A histidine on a helix of bacterial tRNA-specific adenosine deaminase marked the site studied here, a surface otherwise rich in alanine and larger hydrophobic residues and edged with charged ones. The binder was a nanobody. Every structure and outcome described below was computed, and none was measured.

Target sequence: MNNHKKPLAATNNVEAAGENDKRWMRLALNQAHKAAAAGETPIGAVVVHAGRVIGRGYNRRETRHDATEHAEIMAIRQASRYLKSWRLTDCELFVTLEPCLMCAGALINARIRRVVYAAADPKGGACGSVVSAQSLPLFHEIICEPGPFATESAELLRAFFKALRTRDRERGSSGQRRKQSLTGQKPISAVTKFLTIDQQEKTHGNN

Starting nanobody: QVQLVESGGGLVQPGRSLRLSCAASGYTGGILVMAWYRQAPGKQRELVASIIIVGLTLYADSVKGRFTISRDNGKNTVYLQMNSLKPEDTAVYYCNVPLNDYWGQGTQVTVSS

Computed backbone of the complex, before any changes:
Amino acid sequence: MNNHKKPLAATNNVEAAGENDKRWMRLALNQAHKAAAAGETPIGAVVVHAGRVIGRGYNRRETRHDATEHAEIMAIRQASRYLKSWRLTDCELFVTLEPCLMCAGALINARIRRVVYAAADPKGGACGSVVSAQSLPLFHEIICEPGPFATESAELLRAFFKALRTRDRERGSSGQRRKQSLTGQKPISAVTKFLTIDQQEKTHGNN
Amino acid sequence: QVQLVESGGGLVQPGRSLRLSCAASGYTGGILVMAWYRQAPGKQRELVASIIIVGLTLYADSVKGRFTISRDNGKNTVYLQMNSLKPEDTAVYYCNVPLNDYWGQGTQVTVSS
Repeated sequence: MNNHKKPLAATNNVEAAGENDKRWMRLALNQAHKAAAAGETPIGAVVVHAGRVIGRGYNRRETRHDATEHAEIMAIRQASRYLKSWRLTDCELFVTLEPCLMCAGALINARIRRVVYAAADPKGGACGSVVSAQSLPLFHEIICEPGPFATESAELLRAFFKALRTRDRERGSSGQRRKQSLTGQKPISAVTKFLTIDQQEKTHGNN
Repeated sequence: QVQLVESGGGLVQPGRSLRLSCAASGYTGGILVMAWYRQAPGKQRELVASIIIVGLTLYADSVKGRFTISRDNGKNTVYLQMNSLKPEDTAVYYCNVPLNDYWGQGTQVTVSS
């Protein structure tokens, strides 16, 4: 039974807005954990409607060979299937990293009311860091604001990229380059792409 | 060379407990995520539980409330406490470090009357 018009008195868990934001961001962090376990950048998102999580997503660019498979995109697609609508009216998105320009645009298109992000992204964030997509005079006004667990999210991301760099150094210093074919035996993009991203000042000679 | 060594498997009756351990050796860096997978005969390998360096844990729905993953402080060792075992839990259990694609040889768990 899908209840988009749930009576306010029917659910007590939406009465503590600040505690609910922490609850939803913890669920987004769990999605980030799934990404990390899959060898993906640990970014996770959830979509909330009427006190319920109706969409979940984590980064899958490497696994899906698709640059658009960001956590936010996965989460809003799932939410749209749940509501049977492209309009995610009165939905809120919680994400562990500030959305990039692509995702901010997608959230505006989907009519998301509010985006809450944990860690800021100074290199690519479109909710205040590099640009403020919410300030553009577009057809839909979206609220973008920082939320809980910024430190924890940033630490997770730093630990992930450090682990990637360490693995690359171990492979190089051990003299064991993986010269084995990357076709058919292991997902090429999940691991190799992370090493390349982590070493952007270095030329990407280990593709 | 990094090696992952699982131990603690065995044959047990339904409702009993086992504790698996996985020790990582030959490692020169920190481990971000350690995970347990299992593979039953004729089935695909599936995630059972994982633990990440910042303390977060994830579980497959089929084991929530029965299994607990933990890690030893200051060591590259993880444990899987498996309580209330069912015949459906019968599988080879593998320790895994996903980012580095390291796998152990596996330990057999058999739950049978």

Residues are numbered sequentially along each chain, not by an antibody scheme. In the starting model, the binder's CDR2 surrounded that histidine, target His33: Ser50 and the Leu56 backbone made hydrogen bonds to it, while Ile52 and Leu58 lay against it. Binder Val33 and Pro98 met target Ala37, and binder Leu32, Leu99 and Asn100 reached a second helix, between target Ala159 and Arg167. This nanobody served as the current lead until a design surpassed it.

## Ser50→Thr

Ser50→Thr, in CDR2, came out behind in the prediction. The serine had hydrogen-bonded to target His33, whereas the variant could not be placed reliably. Threonine keeps the hydroxyl, so its extra methyl group may have crowded the site or misdirected that bond.

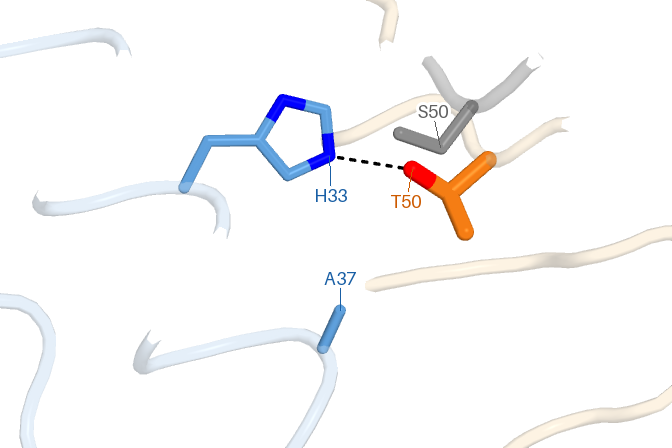
Ser50→Thr beside target His33 and Ala37, with the old side chain gray, the new one orange and target residues blue. The close-ups each come from a single predicted structure, whose polar contacts are dashed; a bond that most other predictions lack is treated as absent in the text.

## Leu58→Tyr

The CDR2 replacement Leu58→Tyr was predicted to weaken binding. Leucine had rested on target Asn30, His33 and Lys34. No dependable complex emerged with tyrosine, whose long, rigid ring perhaps fitted poorly against this helix.

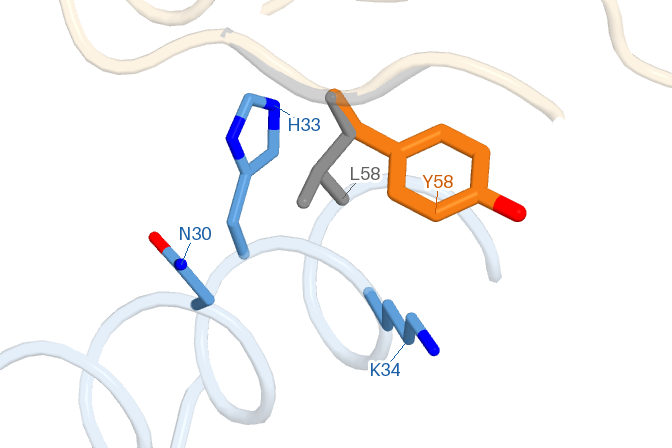
Leu58→Tyr laid onto the earlier pose, with target Asn30, His33 and Lys34.

## Ile52→Lys

Ile52→Lys, also in CDR2, was inferior by the score. Isoleucine had contacted target His33 and Leu156, spanning both helices. The variant's position was uncertain, but losing a compact hydrophobic filler and burying a charge would plausibly be costly.

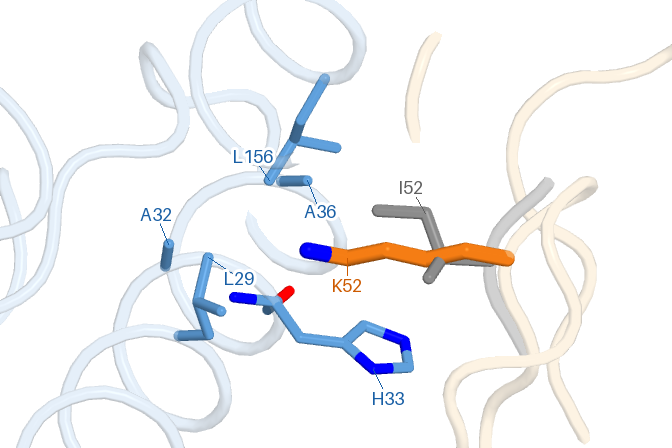
Ile52→Lys superimposed on the earlier pose, near target Leu29, His33, Ala36 and Leu156.

## Ile51→Leu/Asp101→Asn

The design Ile51→Leu/Asp101→Asn was expected to be a weaker binder. Ile51 in CDR2 had only grazed target His33, as Asp101 in CDR3 had target Arg178. The variant had no trustworthy pose, and such marginal contacts explained neither the loss nor which replacement caused it.

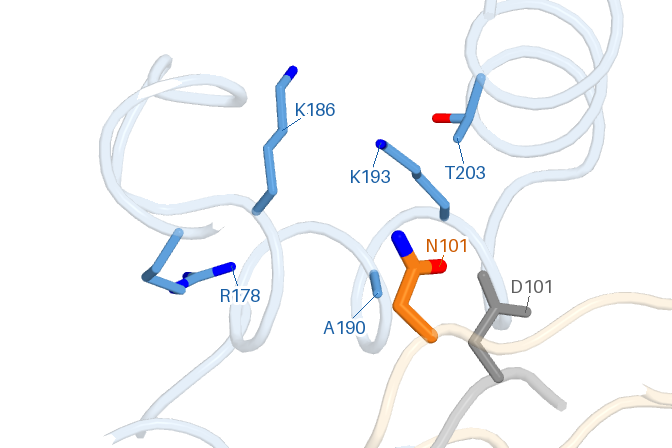
Asp101→Asn with target Arg178, Lys186 and Lys193.

## Gly29→Arg

Gly29→Arg, in CDR1, came out level with the current lead and was not kept. Glycine had no stable contact, and arginine merely brushed target Lys162 and Thr166. Elsewhere, binder Leu99 gained target Arg167 while binder Val33 lost target Ala37.

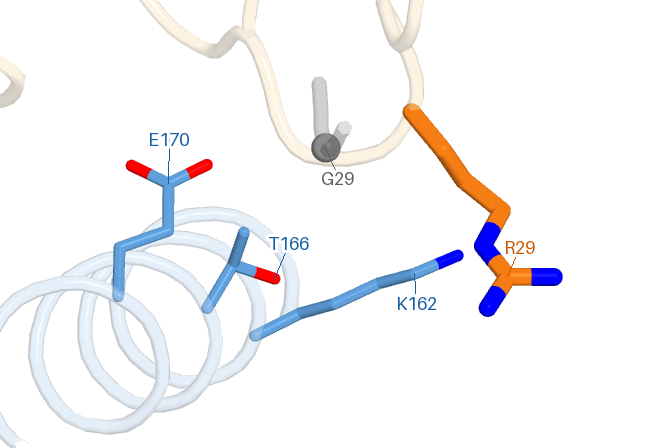
Gly29→Arg near target Lys162, Thr166 and Glu170.

## Ile52→Pro

With Ile52→Pro, the nanobody fell behind in the prediction. The packing against target His33 and Leu156 gave way to an unresolved binding mode. Proline may have distorted CDR2, although the similar result with lysine suggested that isoleucine's own fit mattered.

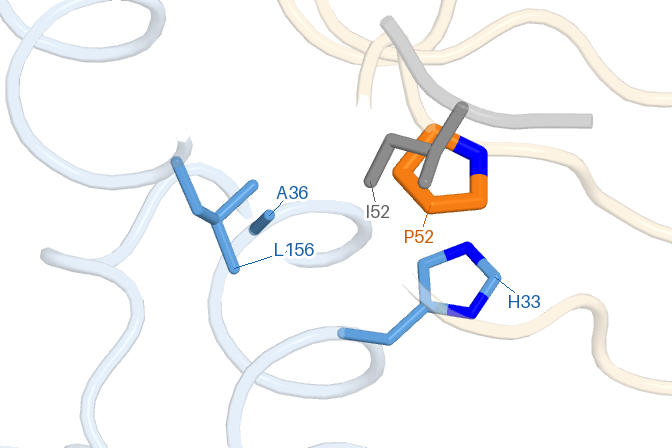
Ile52→Pro with target His33, Ala36 and Leu156.

## Gly29→Leu/Ser50→Asn

Gly29→Leu/Ser50→Asn was predicted to weaken binding, and its placement remained doubtful. Binder Gly29 had lacked a steady partner, whereas Ser50 had bonded to target His33. Position 50 was therefore the likelier cause, though the pair did not isolate it.

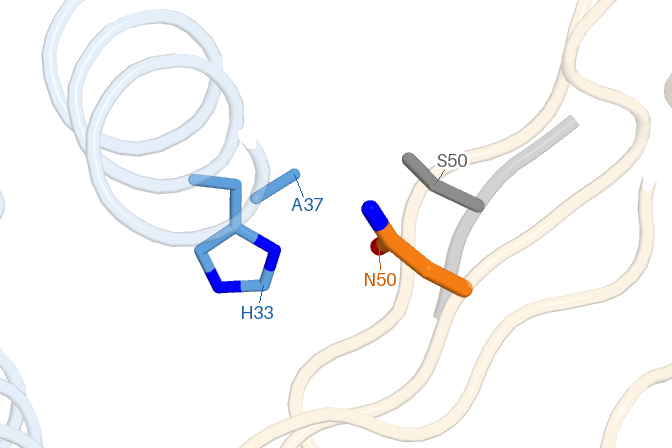
Ser50→Asn beside target His33 and Ala37.

## Ile51→Phe

Ile51→Phe proved inferior by the score. The isoleucine had scarcely reached target His33, yet the variant had no convincing pose. Direct contacts did not explain this; the ring may have disturbed the nanobody's own packing beneath CDR2.

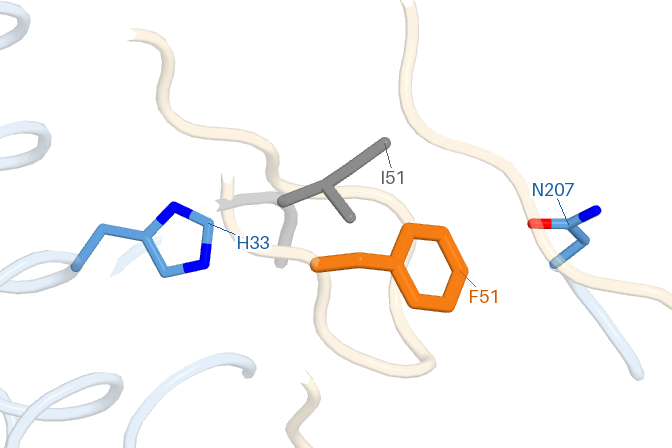
Ile51→Phe with target His33 and Asn207.

## Leu56→Tyr/Tyr102→Ala

Leu56→Tyr/Tyr102→Ala left predicted binding about unchanged and was set aside. In CDR2, Leu56 had touched target Leu29 and bonded through its backbone to His33; tyrosine lay against target Glu152 instead. In CDR3, alanine gave up Tyr102's faint contact with target Glu170. The two effects could have been small or opposed.

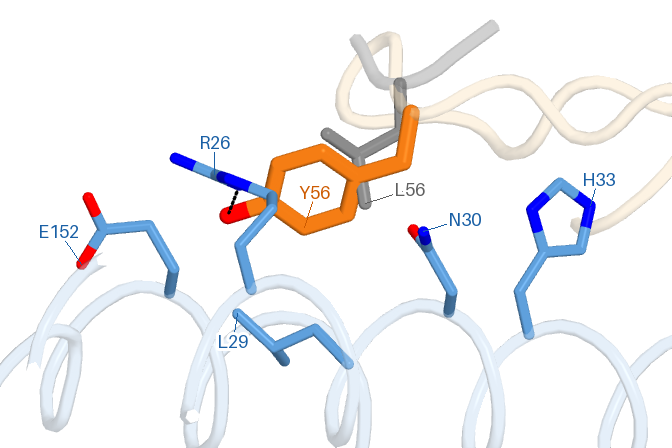
Leu56→Tyr among target Arg26, Leu29, His33 and Glu152.

## Leu56→Lys/Leu58→Phe

A weaker binder was expected from Leu56→Lys/Leu58→Phe. The two leucines had covered target Leu29, Asn30, His33 and Lys34, and no reliable arrangement replaced theirs. Either a positive charge near target Arg26 or another ring at binder position 58 could have been responsible.

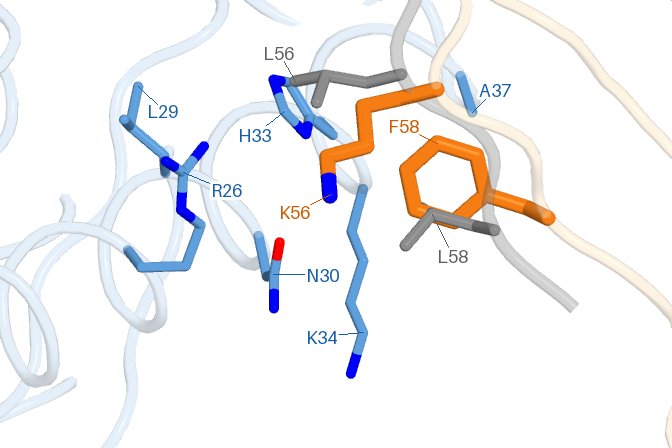
Leu56→Lys/Leu58→Phe with target Arg26, Leu29, Asn30, His33 and Lys34.

## Leu99→Tyr/Tyr102→Lys

The CDR3 pair Leu99→Tyr/Tyr102→Lys came out behind in the prediction. Leu99 had occupied a hydrophobic patch of target Phe160, Ala163 and Leu164, while Tyr102 had skimmed target Glu170. The new complex was poorly defined. Tyrosine may have suited the patch badly, but the lysine could not be excluded as the cause.

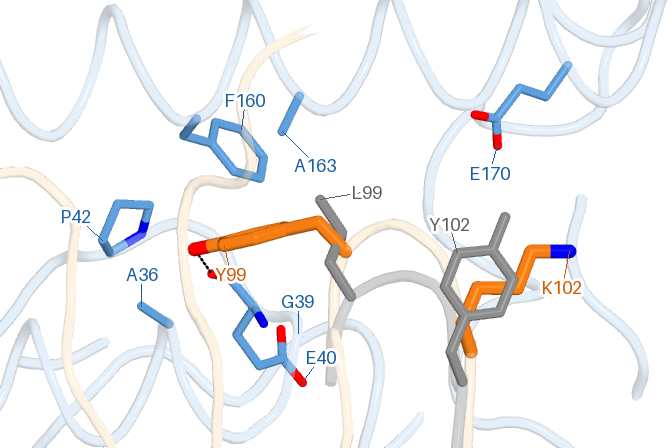
Leu99→Tyr/Tyr102→Lys near target Pro42, Phe160, Ala163 and Glu170.

## Ile51→Val/Ile53→Met

By the score, Ile51→Val/Ile53→Met roughly matched the current lead, which stayed in place. Valine retained the slight contact with target His33, and methionine lost Ile53's tenuous one with target Ala159. Neither CDR2 side chain appeared to contribute much directly in this pose.

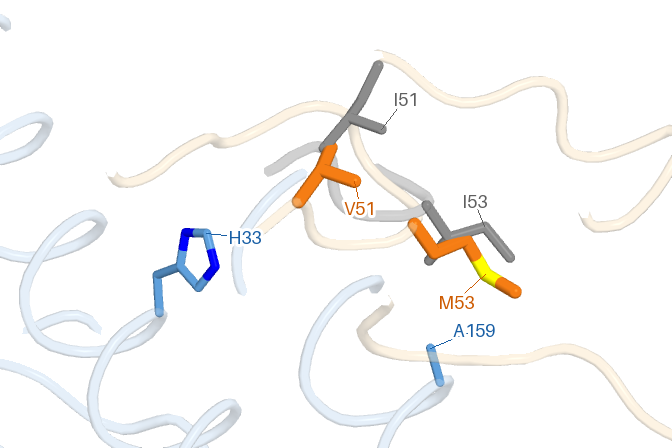
Ile51→Val/Ile53→Met with target His33 and Ala159.

## Gly29→Asp

Gly29→Asp made little difference to predicted binding and was not adopted. Aspartate just reached target Thr166, where glycine had made no lasting contact. Tolerance of either charge suggested that this CDR1 position faced mostly solvent.

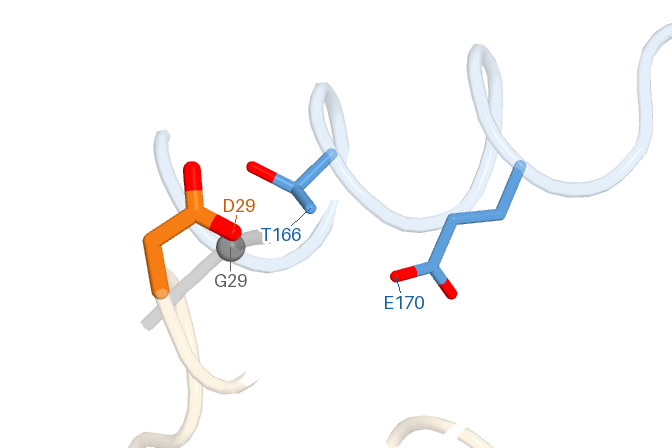
Gly29→Asp near target Thr166 and Glu170.

## Thr28→Ile

Thr28→Ile, in CDR1, finished about even in the prediction and was not carried forward. Unlike threonine, which had no steady partner, isoleucine packed against target Thr166 and Glu170 and made a backbone hydrogen bond to Thr166. The pose moved, and binder Leu99 gained target Arg167. These added contacts brought no evident benefit, perhaps because they lay at the exposed rim.

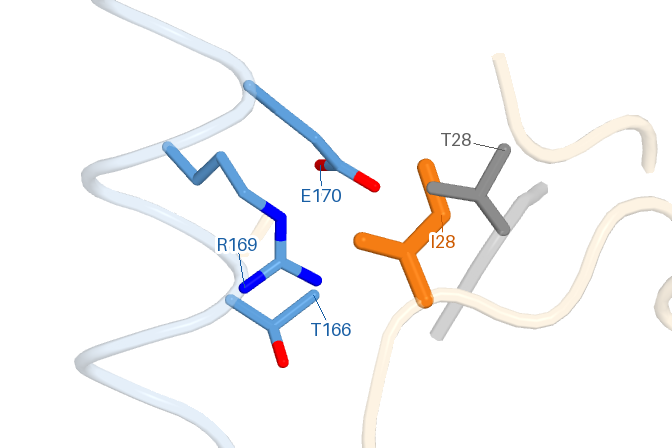
Thr28→Ile with target Thr166, Arg169 and Glu170.

## Thr57→Ala

Thr57→Ala, in CDR2, was predicted to strengthen binding and became the current lead. Both residues made only glancing contact with target His33. However, the nanobody shifted, bringing its Leu32 onto target Ala36 and its Leu99 onto target Arg167. The gain was probably indirect, with the smaller side chain letting the loop settle differently.

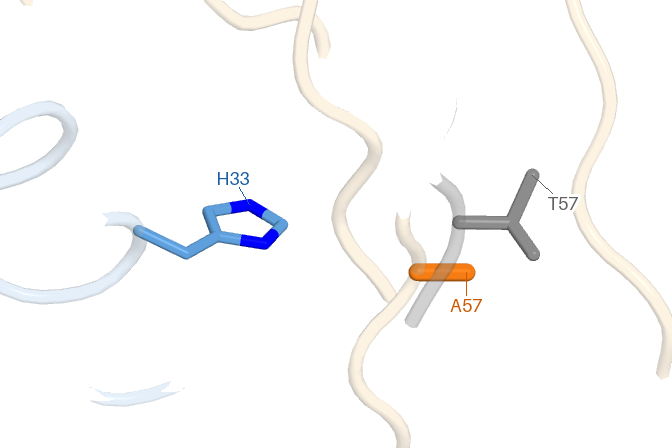
Thr57→Ala beside target His33.

## Gly30→Pro/Leu99→Arg

Gly30→Pro/Leu99→Arg came out far ahead in the prediction, and both replacements joined Ala57 in the current lead. In CDR1, where glycine had no stable contact, proline lay against target Ala159, Lys162 and Ala163. In CDR3, leucine had contacted target Ala163, Leu164 and Arg167, with a backbone hydrogen bond to the last; arginine only grazed Ala163.

As the pose changed, binder Val33 gained target His33, binder Val54 gained target Leu156, and binder Leu58 lost target Lys34. Proline plausibly stiffened its loop while covering the small alanines, but neither replacement was tested alone, so the credit could not be assigned.

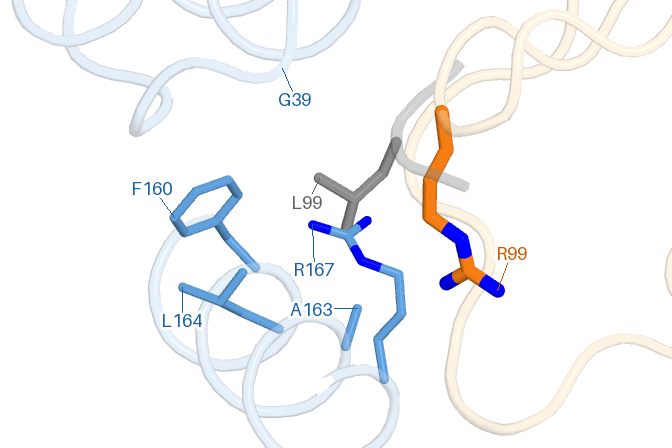
Leu99→Arg with target Gly39, Ala163, Leu164 and Arg167.

## Leu56→Phe

Leu56→Phe was superior by the score and was retained in the current lead. By then the leucine touched only target Leu29, whereas phenylalanine reached target Arg26, Leu29, Phe149 and Glu152. In the adjusted pose, the binder's Ala57 backbone bonded to target Arg26, and its Arg99 met target Gly39. The broad, nonpolar ring seemed to fill space between the helices that leucine had left open.

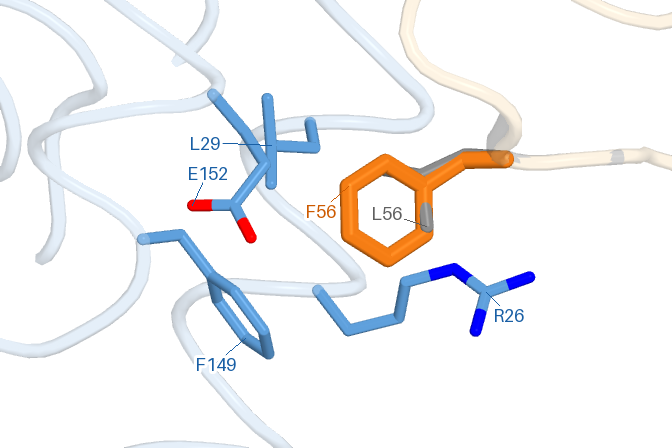
Leu56→Phe, with the old binder laid onto the new pose, among target Arg26, Leu29, Phe149 and Glu152.

## Leu58→Asp

Leu58→Asp was expected to be a far weaker binder and was discarded. Leucine had packed against target Asn30, His33 and Phe194; aspartate hardly reached target His33 and Lys34. The nanobody moved, separating its Leu47 from target Phe194 and breaking the bond from its Ala57 to target Arg26. A short, charged side chain presumably could not sustain this hydrophobic cluster.

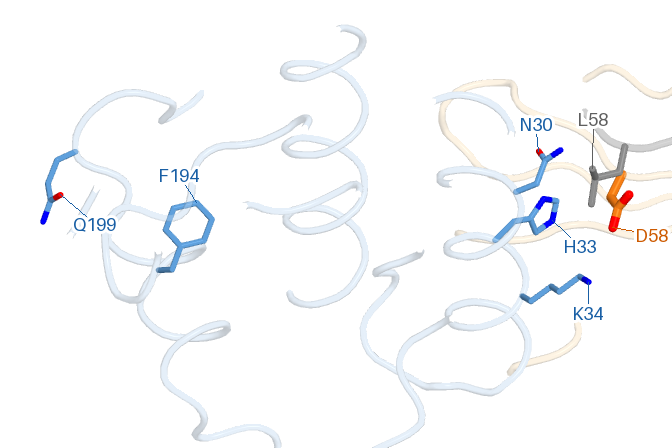
Leu58→Asp with target Asn30, His33, Lys34 and Phe194.

## The resulting nanobody and the target's preferences

The best design was Gly30→Pro/Leu56→Phe/Thr57→Ala/Leu99→Arg. It came out far ahead of the starting nanobody in the prediction, with a confidently modelled interface.

Final sequence: QVQLVESGGGLVQPGRSLRLSCAASGYTGPILVMAWYRQAPGKQRELVASIIIVGFALYADSVKGRFTISRDNGKNTVYLQMNSLKPEDTAVYYCNVPRNDYWGQGTQVTVSS

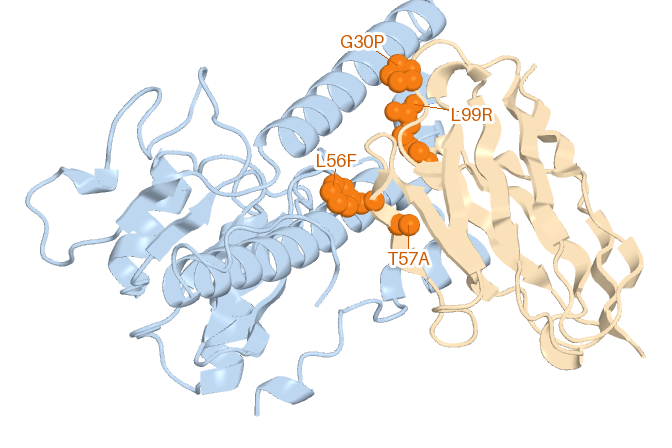
The whole final complex, with the target pale blue, the binder pale orange and side chains that differ from the start as orange spheres.

The predictions favored a largely hydrophobic CDR2 fitted closely around target His33. This meant a small hydrogen-bonding serine at binder position 50, isoleucine at 52 and leucine at 58, together with phenylalanine at 56 reaching toward target Phe149 and a small alanine at 57. On the second helix, binder Pro30, Leu32, Ile53 and Val54 supplied compact nonpolar surfaces around target Leu156, Ala159 and Phe160. Pro30 was favored only as tested, together with Arg99, which ended near the like charge of target Arg167. The binder's framework contributed as well: Leu47 met target Phe194, Tyr37 and Trp103 met target Ala190, and Gln44 bonded to target Lys193.

The predictions disfavored enlarging binder Ser50, putting phenylalanine at 51, lysine or proline at 52, and tyrosine or especially aspartate at 58. Charges at binder position 29 and isoleucine at 28 were tolerated without computed gain.